# Nanobody mutations against FAD assembly factor SdhE

The target is FAD assembly factor SdhE from Rickettsiales.

Target sequence: MDQNNLKKKLLYQSTHRGCKELDIILGGFAEKFLMKLESKSTLDYQELLNAQDNDIYEWITKKKIPPKKYDTEILKEIISYNTKQHEKKL

Starting nanobody, numbered sequentially along the chain: QVQLVESGGGLVQSGDSLRLSCTASGRTSNILAMGWYRQAPGKRRELVADINSDGDTNYADSVKGRFTISRDNTKDTVYLQMNSLKPEDTAVYYCNAVIRGTFDEYWGKGTQVTVSS

A model of the two together, with the target as the first chain:
Amino acid sequence: MDQNNLKKKLLYQSTHRGCKELDIILGGFAEKFLMKLESKSTLDYQELLNAQDNDIYEWITKKKIPPKKYDTEILKEIISYNTKQHEKKL
Amino acid sequence: QVQLVESGGGLVQSGDSLRLSCTASGRTSNILAMGWYRQAPGKRRELVADINSDGDTNYADSVKGRFTISRDNTKDTVYLQMNSLKPEDTAVYYCNAVIRGTFDEYWGKGTQVTVSS
């Protein structure tokens, strides 16, 4: 699958989780930055989206430490981005 | 901190070509992607083209086949070759850079491109 087709699939998955909190967090991130990601980060993001929604939410909001499989540069970046967006609202 | 300086804009006729340049300076080692956005009067700023650190490119459908983004060997300068220009391409073109890790964005001041019929 070429990178553009993969990224289109991931954008859809990011905006259609069925959980309002994740649709906002992942959808918002993906709409702005997914098309700019390097190949490794794209593949790691794909793997992240295969995890259960509750786990993803708890990792992004720092309620749990992610397992090594998901403890990637892109997840750390999404955590940092989400934290910064929250601070701007204060 | 990154500063972006655009050059190469101007007034041309329909069918002409232009080449835009944007040079990044400052803390450029963490740039994830650089690219070009444009904004016509009364319209939203839209992506034209970008290139990431892997060399992957993306283009707006409206410019695909006519515009080409590239960069020099240092990866601090990007170029937008704009061929077969149309009046609809008239806009201020802004250089953009996105920083790895933070996803902070930096913007140039913009350069005017005007295409007369």

All structures and changes in binding described here are computed, and none has been checked by measurement.

## Asn52Glu + Asp54Leu + Phe103Tyr

The starting nanobody is the first reference. In CDR2, Asn52 hydrogen-bonds to the target backbone at Lys36 and Leu37, and Asp54 at Ser39. In CDR3, Phe103 rests on target Phe29, Phe33, Leu37, Glu77 and Tyr81.

The variant scores far below the reference. With no reliable pose, the loss cannot be assigned to one mutation.

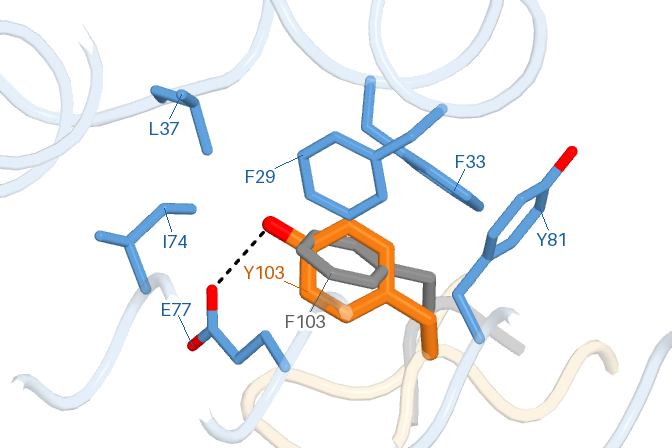
Phe103Tyr near target Phe29, Phe33 and Tyr81, with the old side chain gray, the new one orange and target residues blue. The close-ups each come from a single predicted structure, whose polar contacts are dashed; a bond that most other predictions lack is treated as absent in the text.

## Ala33Thr + Val98Arg

Ala33 in CDR1 lies against target Lys36, while Val98 in CDR3 touches target Phe33 and Lys36.

Predicted affinity falls sharply. The binding mode is uncertain, but larger side chains may crowd Lys36, and arginine may repel it.

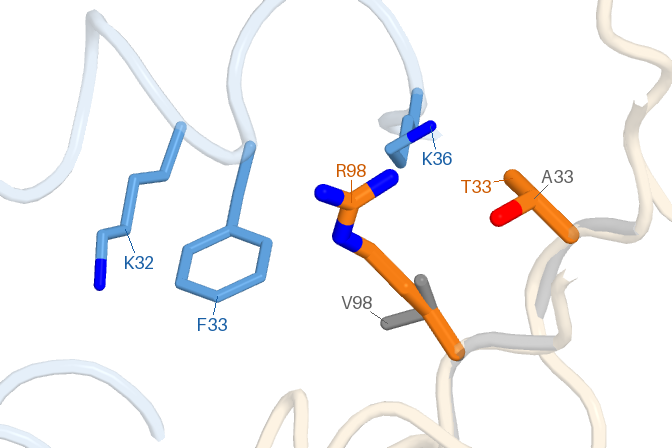
Ala33Thr + Val98Arg laid onto the reference pose, beside target Lys32, Phe33 and Lys36.

## Ser53Lys + Asp56Ser + Thr102Met

Ser53 hydrogen-bonds to target Glu38. Asp56 only grazes target Ser39, and Thr102 brushes target Tyr81 and Lys84.

The calculation strongly disfavors this combination. It yields no dependable complex, leaving the cause open.

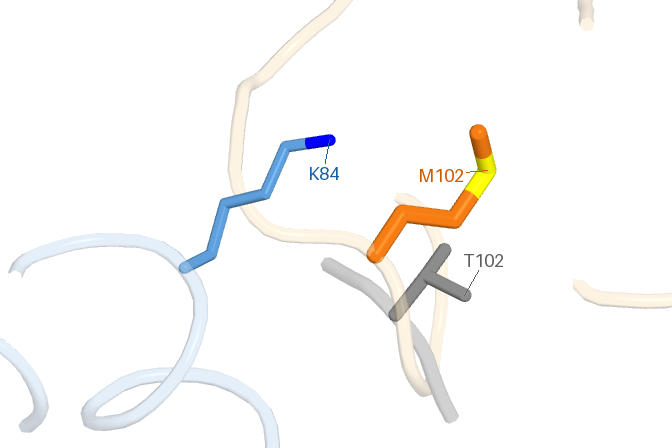
Thr102Met beside target Lys84.

## Asp54Tyr + Gly101Arg

Asp54 sits against the like-charged target Glu38 while bonding to the Ser39 backbone. The backbone of Gly101 hydrogen-bonds to target Glu77.

This variant is predicted to bind far more weakly. Both replacements add bulk, but the pose is too uncertain to reveal a clash.

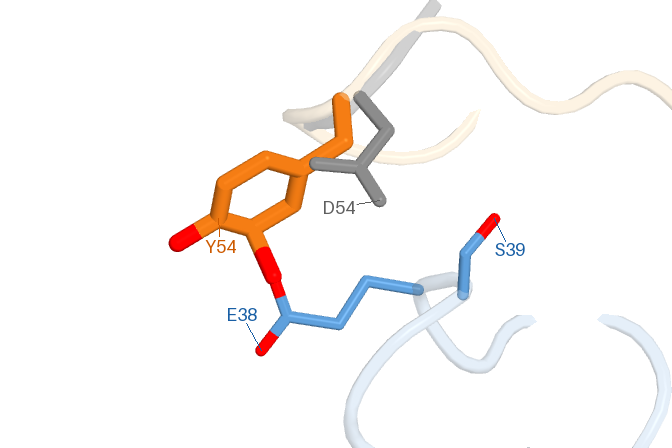
Asp54Tyr beside target Glu38 and Ser39.

## Asp54Glu + Gly101Val

The same positions change again: Asp54, by target Glu38 and Ser39, and Gly101, by target Glu77.

The pair is predicted to strengthen binding, and the variant becomes the reference. Glu54 keeps the backbone bond and adds one to the Ser39 side chain, while Val101 hardly contacts Glu77. Glutamate's longer reach may help, although the two mutations are not separated.

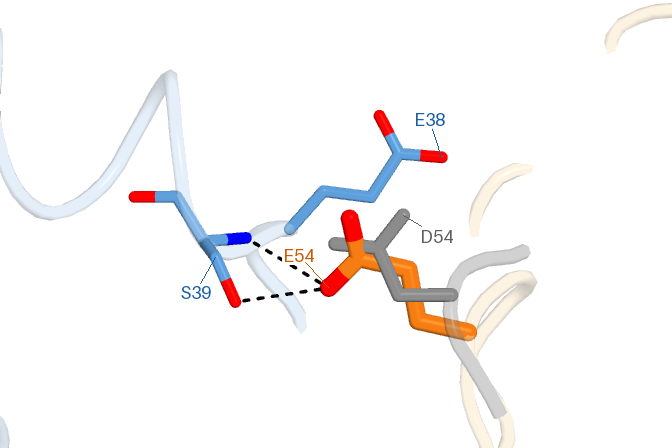
Asp54Glu beside target Glu38 and Ser39.

## Ser53Ala

The hydroxyl of Ser53 hydrogen-bonds to target Glu38.

Predicted affinity falls, so serine stays. Alanine has no hydroxyl and makes only marginal contact with Glu38, which may explain the loss in this background.

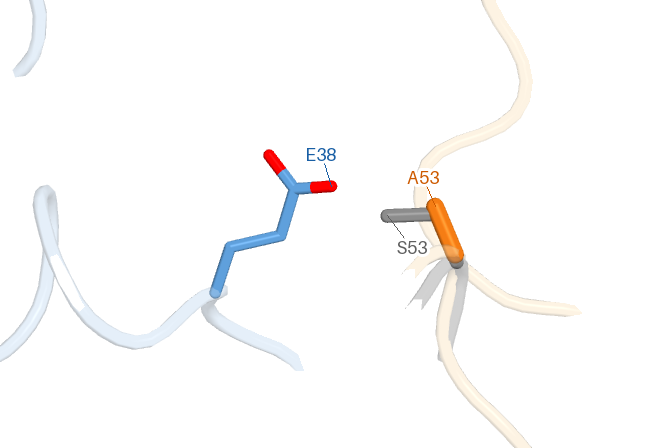
Ser53Ala beside target Glu38.

## Asn30Ser + Val101Arg + Phe103Leu

Asn30 in CDR1 has no lasting target contact, and Val101 grazes target Glu77. Phe103 covers the largely hydrophobic patch around target Phe29 and Phe33.

The variant scores above the reference and replaces it. Ser30 still makes no steady contact. Arg101 forms a salt bridge with target Glu73 and a backbone bond to Glu77, though it approaches the positive Lys76. Leu103 retains target Phe29, Phe33 and Glu77 but gives up Leu37 and Tyr81.

Nearby, Thr102 gains a backbone bond to target Ser80, and Glu105 stops packing on Phe33. This comparison alone cannot show which mutation helps.

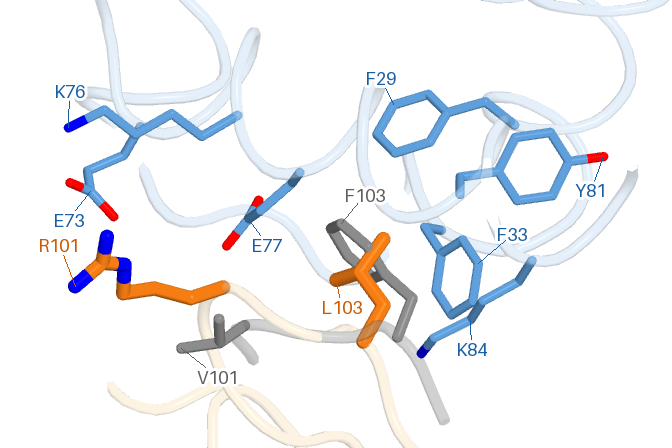
Val101Arg + Phe103Leu among target Phe29, Phe33, Glu73, Lys76 and Glu77.

## Ala33Trp + Leu103Lys

Ala33 touches target Lys36, and Leu103 nestles against target Phe29, Phe33 and Glu77.

These mutations are predicted to weaken binding greatly, and no trustworthy pose emerges. Tryptophan may be too large for the alanine site, and lysine may pay a penalty for burying its charge.

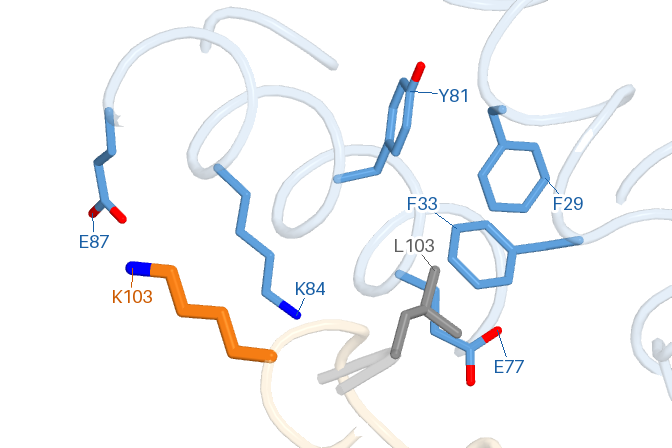
Ala33Trp + Leu103Lys laid onto the reference pose, showing position 103 near target Phe29, Phe33 and Glu77.

## Glu54Tyr

Glu54 lies against target Glu38 and hydrogen-bonds to both the backbone and side chain of Ser39.

Tyrosine is strongly disfavored by the calculation. The pose is unreliable, but a rigid ring probably cannot reproduce those bonds. Tyr54 could therefore also account for the earlier Asp54Tyr + Gly101Arg result.

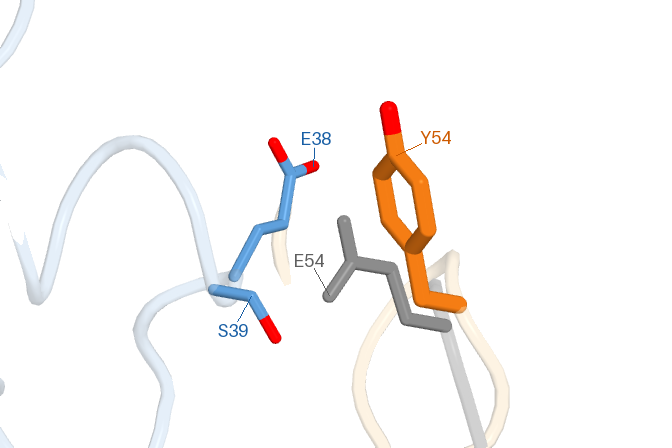
Glu54Tyr beside target Glu38 and Ser39.

## Leu32Tyr + Glu54Asp

Leu32 in CDR1 leans on target Glu38, and Glu54 holds neighboring Ser39 through its hydrogen bonds.

Predicted affinity drops steeply. Tyr32 adds contact with target Leu37 and a bond to the Glu38 backbone. However, Asp54 no longer bonds to the Ser39 side chain, and Thr102 loses its bond to target Ser80. The shorter acid may be responsible, but tyrosine cannot be excluded.

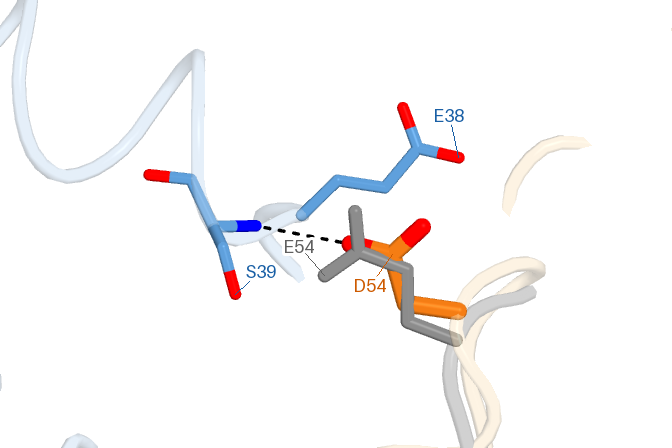
Glu54Asp beside target Glu38 and Ser39.

## Ser53Ala, with Ser30, Arg101 and Leu103 present

Ser53 still hydrogen-bonds to target Glu38 in the current reference.

This time predicted affinity is essentially unchanged, and serine is retained. Ala53 again loses the bond, so its value seems to depend on the rest of the binder. The local contacts do not explain the difference.

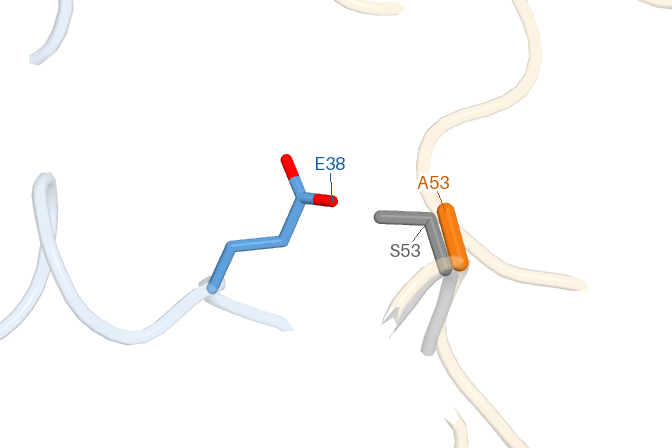
Ser53Ala next to target Glu38.

## Asn52Glu + Asp56Gly

Asn52 bonds to the target backbone at Lys36 and Leu37. Asp56 lightly touches target Lys7, Leu37 and Ser39.

The variant scores far below the reference. Glu52 merely rests on Lys36, Gly56 has no steady contact, and Ser53 now packs against target Glu38. Unlike asparagine, charged glutamate cannot donate side-chain hydrogen bonds, a plausible cause, although glycine may also loosen the loop.

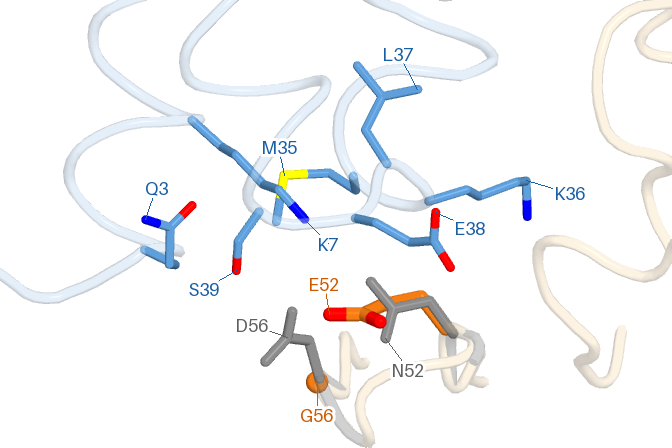
Asn52Glu + Asp56Gly near target Lys7, Lys36, Leu37 and Ser39.

## Asp50Tyr

Asp50 in CDR2 forms a salt bridge with target Lys36.

Tyrosine is predicted to weaken binding. It lies against Lys36 without balancing the charge, and Asn52 loses its bond to that residue's backbone. Packing appears to be a poor substitute for these polar interactions.

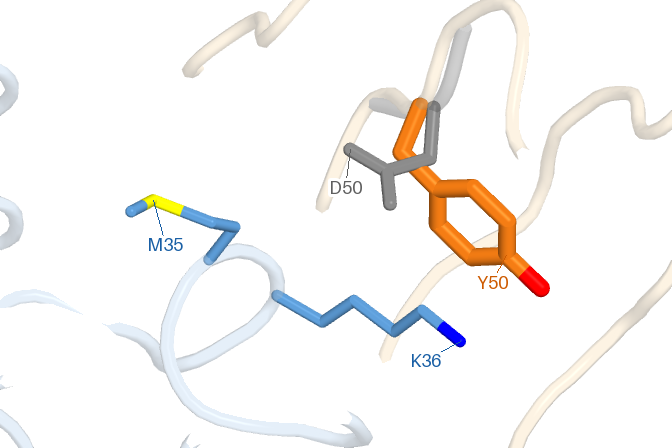
Asp50Tyr beside target Met35 and Lys36.

## Thr102Asp + Glu105Gln

The backbone of Thr102 hydrogen-bonds to target Ser80 and Lys84. Further along CDR3, Glu105 forms a salt bridge with target Lys32.

Much weaker binding is predicted. Asp102 keeps only the Lys84 bond, while neutral Gln105 loses the salt bridge and just brushes target Phe33. Either loss could matter.

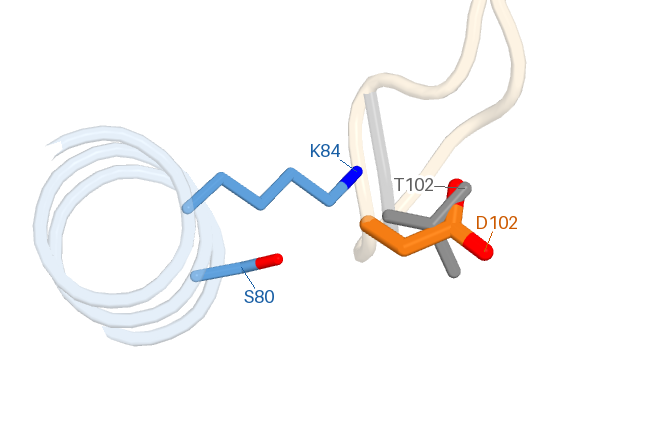
Thr102Asp beside target Ser80 and Lys84.

## Arg101Val

Arg101 pairs with target Glu73, sits near the like-charged Lys76 and bonds through its backbone to Glu77.

Predicted affinity rises, making this variant the reference. Val101 packs on Glu73 and makes backbone bonds to Glu77 and target Ser80, while Thr102 loses its own Ser80 bond. Arg100 now supplies a salt bridge to Glu73.

Valine may help by avoiding repulsion from Lys76 while its neighbor takes over the charge pairing. The earlier three-mutation gain thus probably did not come from arginine.

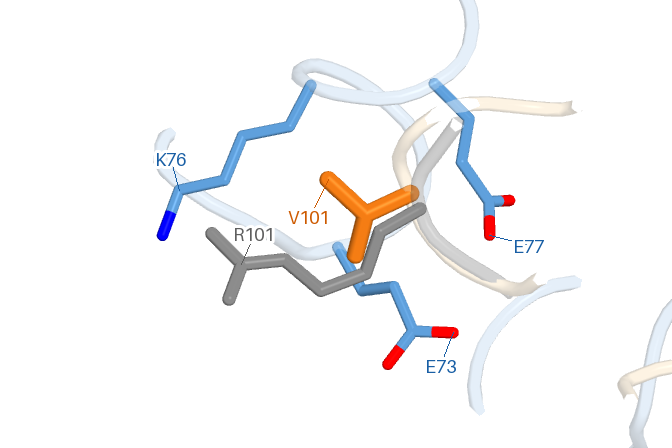
Arg101Val beside target Glu73, Lys76 and Glu77.

## Leu103Phe

Leu103 contacts target Phe29, Phe33 and Glu77.

Restoring phenylalanine is predicted to weaken binding greatly, so leucine stays. The ring additionally reaches target Leu37 and Tyr81, but Arg100 and Val101 lose their contacts with Glu73, and Val101 loses its Ser80 bond. The larger side chain apparently shifts CDR3, costing more than its extra packing returns.

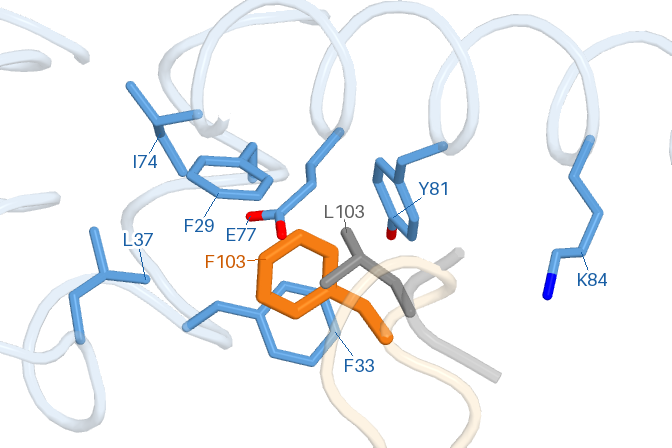
Leu103Phe among target Phe29, Phe33, Leu37, Glu77 and Tyr81.

## The final design and what the target wants

The best design carries Asn30Ser + Asp54Glu + Gly101Val + Phe103Leu. It is predicted to bind far more tightly than the starting nanobody, with a confidently modelled interface.

Final sequence: QVQLVESGGGLVQSGDSLRLSCTASGRTSSILAMGWYRQAPGKRRELVADINSEGDTNYADSVKGRFTISRDNTKDTVYLQMNSLKPEDTAVYYCNAVIRVTLDEYWGKGTQVTVSS

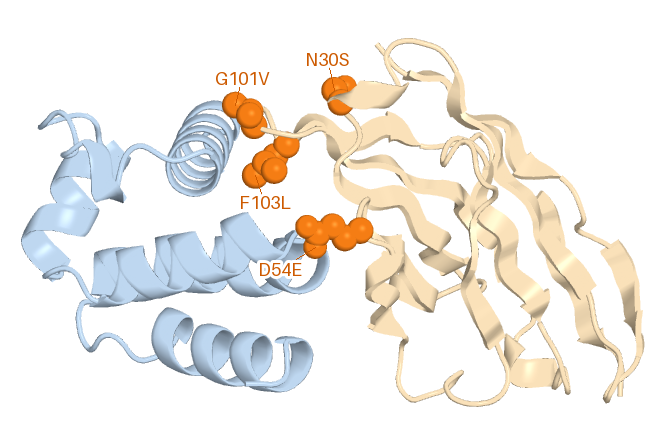
The final complex, with the target pale blue, the binder pale orange and side chains that differ from the start as orange spheres.

Around target Lys36, the predictions favor an acid at binder position 50, with compact Ala33 and Val98 and a hydrogen bond from framework Tyr37. Along target Lys36 to Ser39, they favor Asn52 for backbone bonding and Glu54 for its reach to Ser39. Leu32 packs on target Glu38, and the Ser53 hydroxyl helps in only one of two backgrounds.

In CDR3, the calculation prefers leucine to phenylalanine at 103, against target Phe29 and Phe33, and valine to arginine at 101. Thr102 bonds through its backbone to target Lys84. Charges are matched by Arg100 with target Glu38 and Glu73, Asp104 with target Lys84, and Glu105 with target Lys32, though none of these three positions is varied alone.

The predictions argue against tyrosine at 50 or 54 and, less certainly because the mutations come in combinations, against bulk at 33 or 98, glutamate at 52 and lysine at 103. Overall, they favor modestly sized hydrophobic side chains that leave the surrounding hydrogen bonds and salt bridges intact.